Client: An arginine sits amid a helical patch on my target, the Gag-pol polyprotein from Sesamum. How does my minibinder meet it?

Target: MAEPISVAIPITPKVDFTDLPKKFSGQFFKRWQQRMKIWLTMKGLLTVIQVIRPEPTDTNPRTAEIEQWTEKDQIGRGAILSALSGTLFDVYCADSYTAKSLWDELA

Starting binder: SIELVESMIKFTRLYIQVIRDKIKKLGAEEKFSKEVDKIEDRLKKLEKLFKNNKSEKSLKKQVAEAKKLEDQLDEILDKLN

A model of the two together, with the target as the first chain:
Amino acid sequence: MAEPISVAIPITPKVDFTDLPKKFSGQFFKRWQQRMKIWLTMKGLLTVIQVIRPEPTDTNPRTAEIEQWTEKDQIGRGAILSALSGTLFDVYCADSYTAKSLWDELA
Amino acid sequence: SIELVESMIKFTRLYIQVIRDKIKKLGAEEKFSKEVDKIEDRLKKLEKLFKNNKSEKSLKKQVAEAKKLEDQLDEILDKLN
Repeated sequence: MAEPISVAIPITPKVDFTDLPKKFSGQFFKRWQQRMKIWLTMKGLLTVIQVIRPEPTDTNPRTAEIEQWTEKDQIGRGAILSALSGTLFDVYCADSYTAKSLWDELA
Repeated sequence: SIELVESMIKFTRLYIQVIRDKIKKLGAEEKFSKEVDKIEDRLKKLEKLFKNNKSEKSLKKQVAEAKKLEDQLDEILDKLN
């Protein structure tokens, strides 16, 4: 049974979601949490749940860092949302959540 | 598919490493290390099978085996938490 839920944005993703962990359905949260971390690690995306958006300074705009962060954040957020079911997806699909804020709120 | 099994094998190997790290942090080697060693041995056999046989029928069995290993790691993780 492979039912990957497409991310809400129709894109050609750099990351394939067909191997996402089973959706979290309210049971065994710690298992799901660990499996999701492993999946993010495998895809080079673990930092999206660890690090906030870089803050520029007057002397360092950090444009490349912010752009890279933003791309990974969008992919990671999409992956986490795609691994949620039911009302959790509805609660957290708002654009105001980053991957990290979504993850921290679930925890 | 070939890509799915490859991904599941990589996932399972990372999961074993996570479990071994947790076992070491908790000092629980005597209780859990032999069970994890058996799971890793089965993964090594699965890795060899994947290298040698990529027929659709074999790949379906390989997916089933990988799922069994992941379920066993889940159970160990529950005991460590």

Consultant: That is target R35, which forms salt bridges with E70, D71 and D74 on the binder's third helix. The binder's first helix covers neighbouring target residues I38 and M42. All structures and binding outcomes here come from computation, not from measurement.

Client: Binder L77 rests against target Q34. What does L77F do?

Consultant: It is predicted to bind far better and becomes the running best. The ring keeps Q34 and reaches target K30 and R31, although binder F11 loses contact with target W39. A broad aromatic face probably covers the carbon stretches of those long polar side chains better.

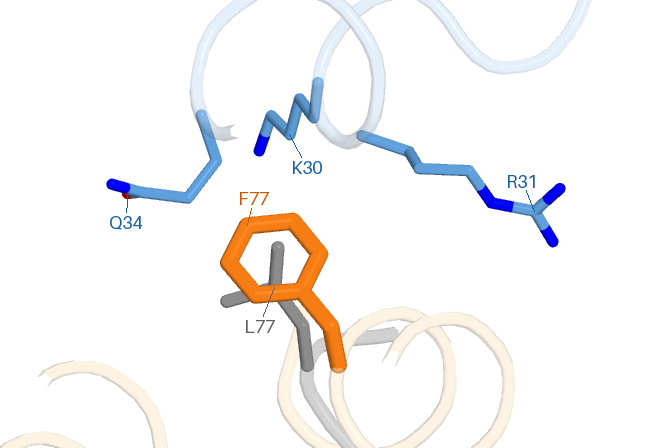
L77F beside target K30, R31 and Q34, with the old side chain gray, the new one orange and target residues blue. Here and below, any dashes link polar atoms that lie close in one sampled model; some don't hold up in repeat predictions, and the text doesn't count them.

Client: Binder F11 nestles against target R35, I38 and M42. How about F11Y?

Consultant: The candidate comes out far behind in the prediction, with no reliable bound arrangement. The added hydroxyl may be hard to accommodate in this largely nonpolar spot.

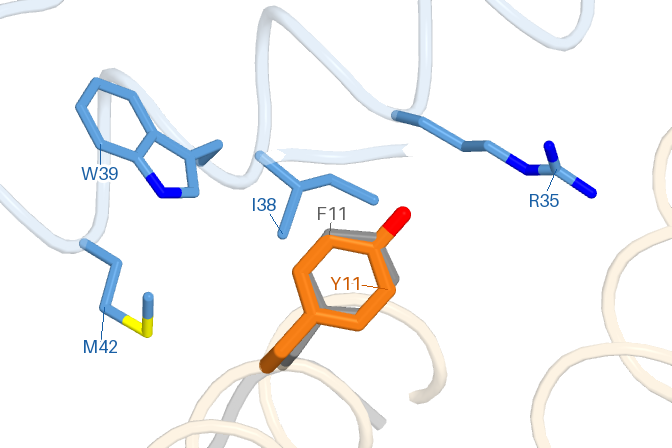
F11Y with target R35, I38, W39 and M42.

Client: And E70Q, where the binder's glutamate pairs with target R35?

Consultant: Predicted binding is about the same, so E70 stays. Glutamine only grazes R35, suggesting that this particular charge is dispensable.

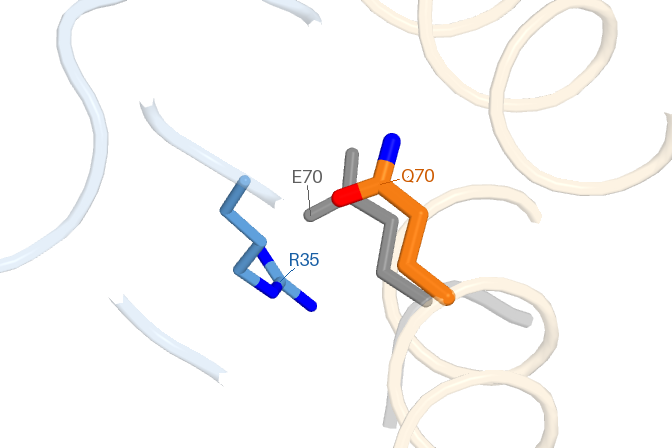
E70Q beside target R35.

Client: Binder L14 lies against target I38 and M42. What happens with L14V?

Consultant: It is predicted to weaken binding. Valine keeps I38 but loses M42, probably because it is too short to span them.

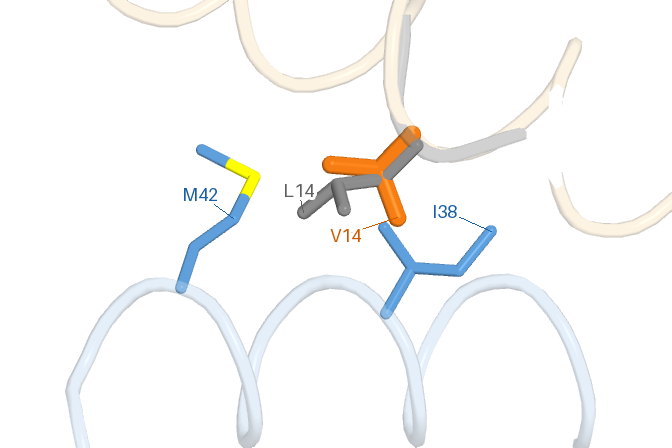
L14V with target I38 and M42.

Client: What about F11V, replacing the ring against target R35, I38 and M42?

Consultant: This is expected to be a much weaker binder, and its placement is uncertain. Valine is nonpolar but likely fills too little of the ring's space.

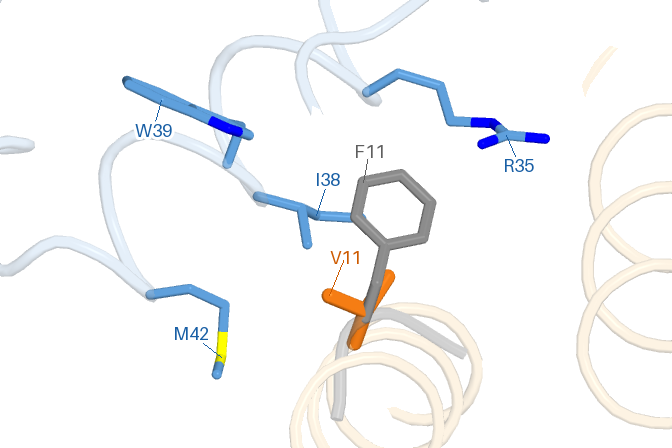
F11V amid target R35, I38, W39 and M42.

Client: E70L changes the binder's salt bridge partner for target R35. How does it fare?

Consultant: It is predicted to bind far worse, and no dependable pose emerges. Since glutamine is tolerated, the position seems to need polarity beside the arginine more than charge.

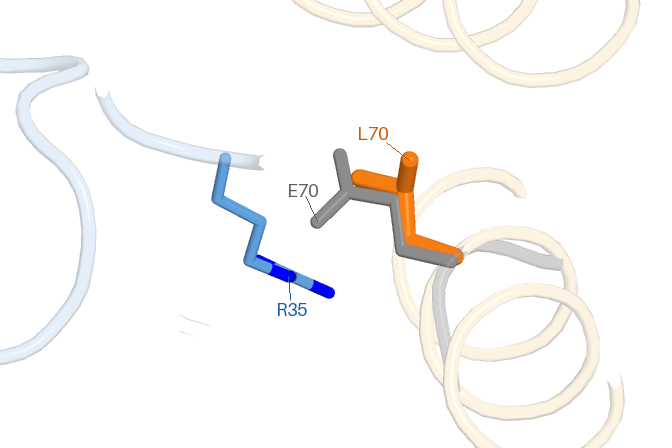
E70L next to target R35.

Client: One candidate combines D71E, D74E, F77L and D78E. Binder D71 grazes target R35, D74 pairs with R31 and R35, D78 pairs with R31, and F77 covers K30, R31 and Q34. What follows?

Consultant: The modelled interface deteriorates sharply, leaving no trustworthy arrangement. Longer acids may misplace their charges while the ring's packing is lost, but these effects cannot be separated.

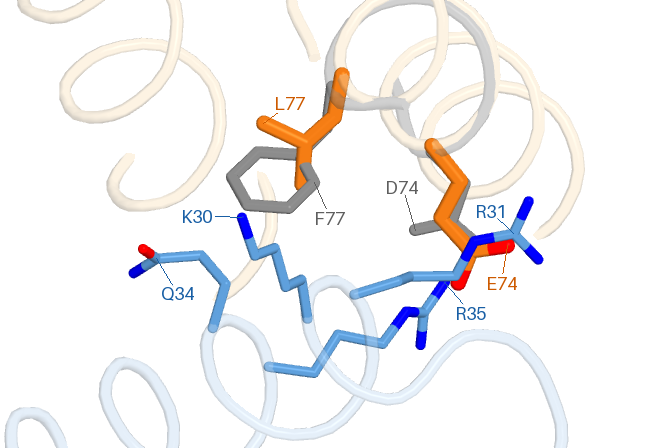
F77L and D74E laid onto the earlier design's pose, with target K30, R31, Q34 and R35.

Client: What of S7M, K10L, D71I and D74E? Binder S7 hydrogen-bonds to target D19, K10 brushes M42, D71 brushes R35, and D74 pairs with R31 and R35.

Consultant: Together they come out far behind in the prediction, without a credible pose. Trading polar groups for greasy ones may suit this charged rim poorly, though no individual mutation can be blamed.

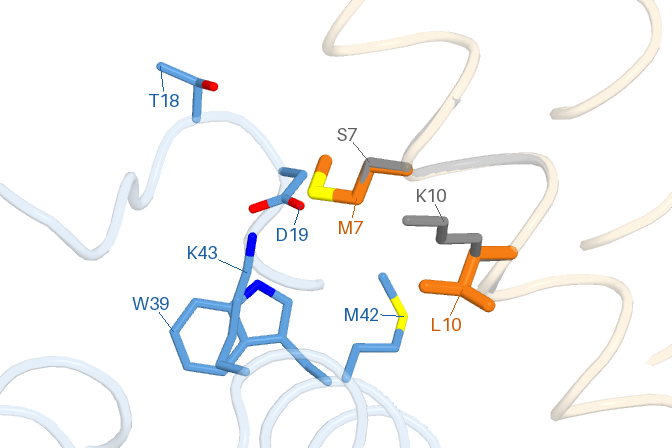
S7M and K10L overlaid on the earlier design's pose, near target D19, W39 and M42.

Client: And F11W, at the binder's contact with target R35, I38 and M42?

Consultant: It is predicted to weaken binding greatly, and the binder cannot be placed with confidence. Tryptophan may be too bulky. With the tyrosine and valine results, this suggests a close fit to phenylalanine.

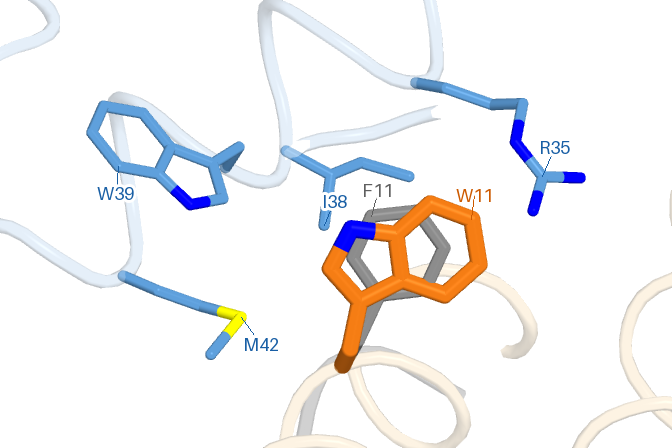
F11W among target R35, I38, W39 and M42.

Client: Binder E75, in the third helix, has no lasting target contact. What does E75P do?

Consultant: It is predicted to bind better and joins L77F in the running best. Proline makes no steady contact either, but binder Y15 now meets target R35, E70 gains a backbone hydrogen bond to R35, and binder K67 approaches the like-charged target K22. Proline tends to disturb helices, so it may shift how this one sits.

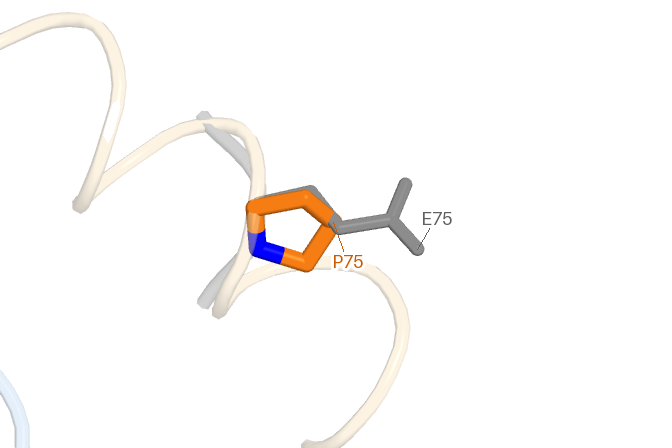
E75P, with no target residue near enough to draw.

Client: Consider L4R, F11Y, K67M and F77Y. Binder L4 touches target D19, F11 meets R35, I38 and M42, K67 lies near K22, and F77 covers K30, R31 and Q34.

Consultant: That candidate is expected to be a far weaker binder. Both tyrosines keep the old packing; Y11 adds target W39 and a hydrogen bond to the R35 backbone, and Y77 hydrogen-bonds to Q34. Binder R4 and M67 have no steady partners, and S7 stops packing against D19. F11Y is a plausible cause given its result alone, so new hydrogen bonds need not mean progress.

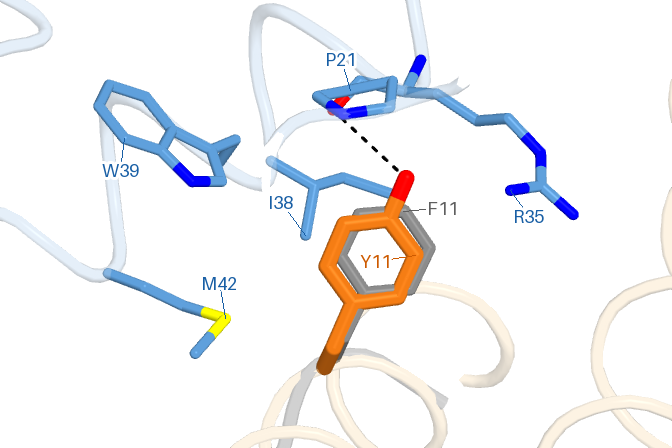
F11Y with target P21, R35, I38, W39 and M42.

Client: K67L alone removes the binder's positive charge near target K22. What is the result?

Consultant: The modelled interface deteriorates greatly. Leucine finds no lasting contact, and binder D71 loses its salt bridge to target R35. The lysine might help position nearby acids, but the contacts do not fully explain so large a drop.

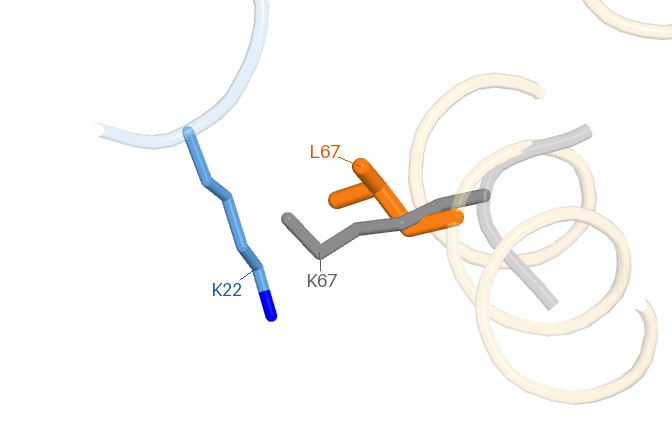
K67L near target K22.

Client: In the running best, binder D71 pairs with target K22 and R35. What about D71E?

Consultant: The prediction is essentially level, and D71 stays. Glutamate only skims R35. Binder Y15's packing and E70's backbone bond with R35 go, as does K67's closeness to K22, so lost attraction and relieved repulsion may offset each other.

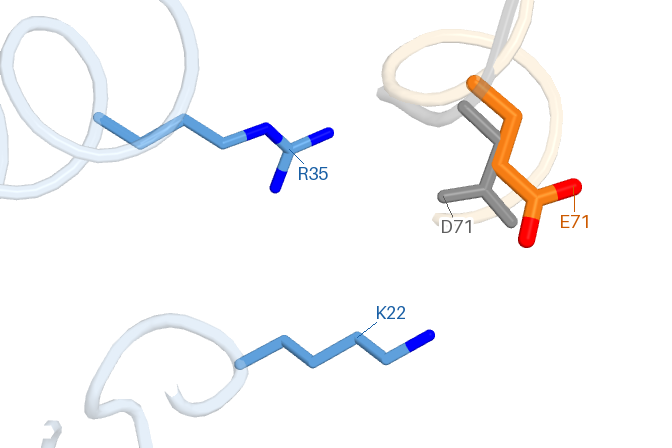
D71E with target K22 and R35.

Client: And E30G, at a position in the binder's second helix without steady target contact?

Consultant: Predicted binding hardly changes, and the mutation is not kept. Glycine also stays out of the interface, which probably explains the indifference.

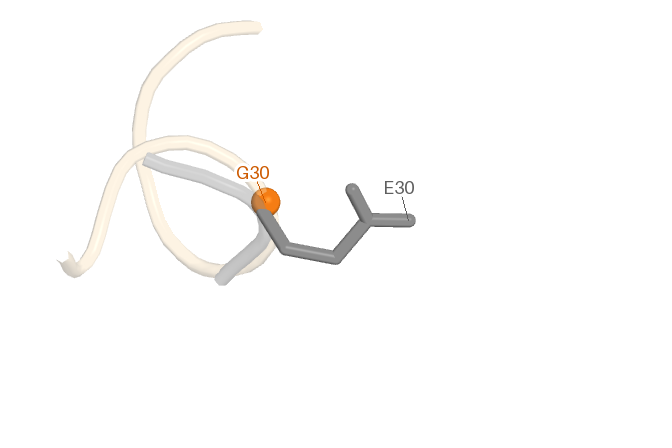
E30G, with no target residue within drawing range.

Client: Binder S7 touches and hydrogen-bonds to target D19. How does S7M do alone?

Consultant: It comes out behind in the prediction. Methionine lies against target M42 and K43 instead, which apparently does not repay losing the hydroxyl's bond to the aspartate.

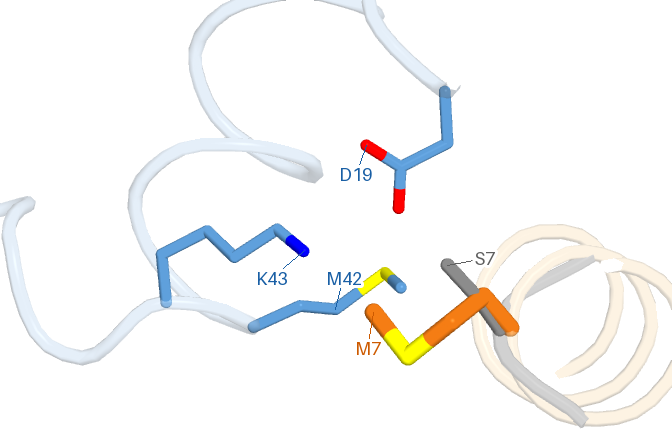
S7M with target D19, M42 and K43.

Client: What about M8Q, L14R, E56P and E70Q? Binder M8 and E56 lack steady contacts, L14 meets target I38 and M42, and E70 has a salt bridge and backbone hydrogen bond with R35.

Consultant: The set is predicted to strengthen binding, and all of it enters the running best. R14 keeps I38 and M42, plausibly through its long carbon stem. Q70 keeps the backbone bond, Q8 grazes target D19, and P56 has no steady partner. Binder F11 regains target W39, and K67 no longer sits close to K22. The credit belongs to the group.

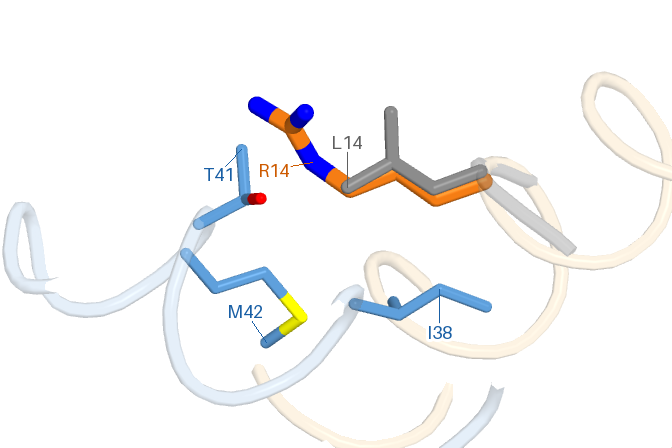
L14R beside target I38, T41 and M42.

Client: Take K10E, R14I, Y15F and F77L. Binder K10 brushes target M42, R14 meets I38 and M42, Y15 meets R35 and I38, and F77 covers K30, R31 and Q34.

Consultant: This candidate is predicted to bind worse. E10 rests on M42, and I14 and F15 keep their positions' partners, but L77 retains only Q34. Binder D78 and N81 gain packing on target R31 and K30 respectively, while V18 loses I38 and D71 loses K22. Losing the ring at 77 probably contributes, given the earlier L77F result.

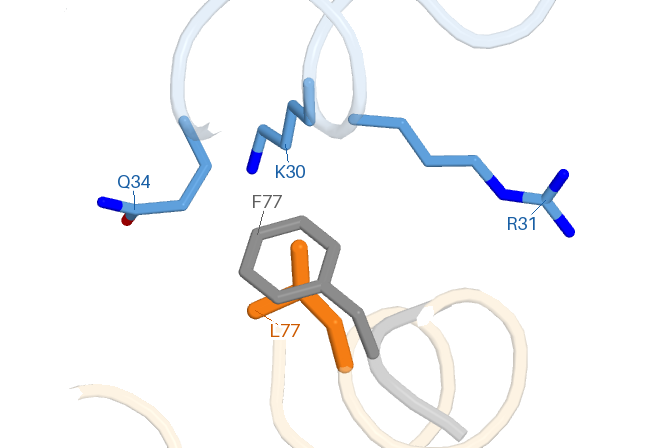
F77L with target K30, R31 and Q34.

Client: How about S7K, R14N, Y15R and D78L? Binder S7 bonds to target D19, R14 lies on I38 and M42, Y15 on R35 and I38, and D78 pairs with R31.

Consultant: A much weaker binder is expected, with no reliable placement. Adding positive charges and removing an acid may clash with the target's arginines, though the individual effects are unresolved.

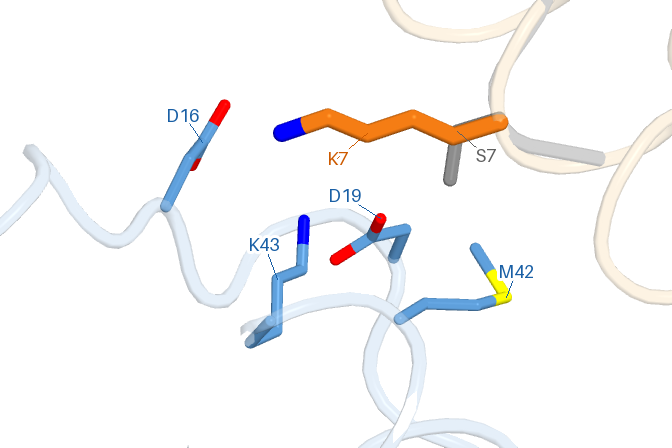
S7K laid onto the earlier design's pose, with target D16, D19, M42 and K43.

Client: What does D78M do, given binder D78's salt bridge to target R31?

Consultant: It comes out far behind in the prediction. Methionine touches R31 but cannot pair with its charge. Binder L4 also loses target D19, Y15 loses R35, and D71 loses K22, suggesting that the acid helps hold the whole binder in position.

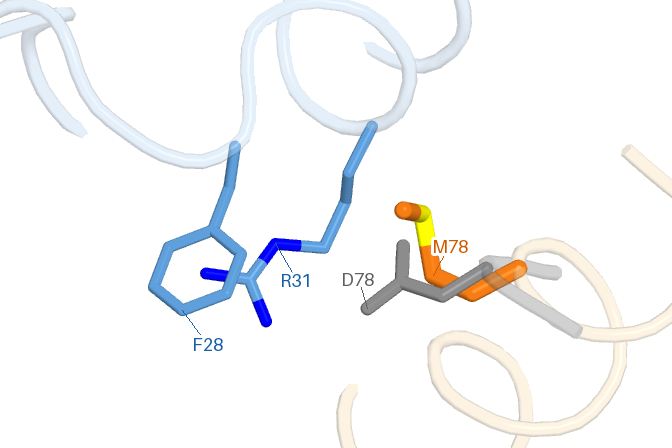
D78M near target F28 and R31.

Client: Which design is best overall?

Consultant: The one carrying M8Q, L14R, E56P, E70Q, E75P and L77F. It is predicted to bind far better than the start, with a confidently modelled interface.

Its sequence: SIELVESQIKFTRRYIQVIRDKIKKLGAEEKFSKEVDKIEDRLKKLEKLFKNNKSPKSLKKQVAEAKKLQDQLDPIFDKLN

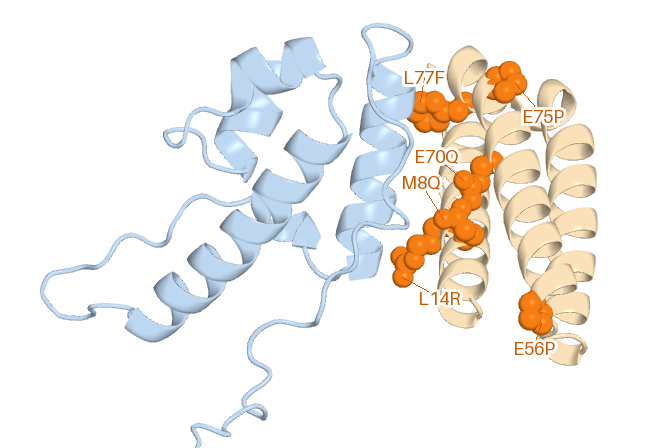
The whole final complex, with the target pale blue, the binder pale orange and side chains that differ from the start as orange spheres.

Client: So what does this target want from a binder?

Consultant: The predictions favor a closely fitted nonpolar centre with polar edges. Binder F11 sits against target R35, I38, W39 and M42, while F77 covers K30, R31 and Q34. Binder position 14 appears to need enough reach for I38 and M42, as leucine and arginine have, with Y15 and V18 packing alongside.

Around that centre, they favor binder S7 for target D19, an acid at 78 for R31, and a polar residue at 70 beside R35. Binder D71 and D74 supply further salt bridges, though 71 tolerates glutamate and 74 is never changed alone. Proline at 75 seems to help indirectly.

The predictions argue against resizing F11 or giving it a hydroxyl, shortening position 14, returning to leucine at 77, or putting greasy side chains at 7, 67, 70 or 78.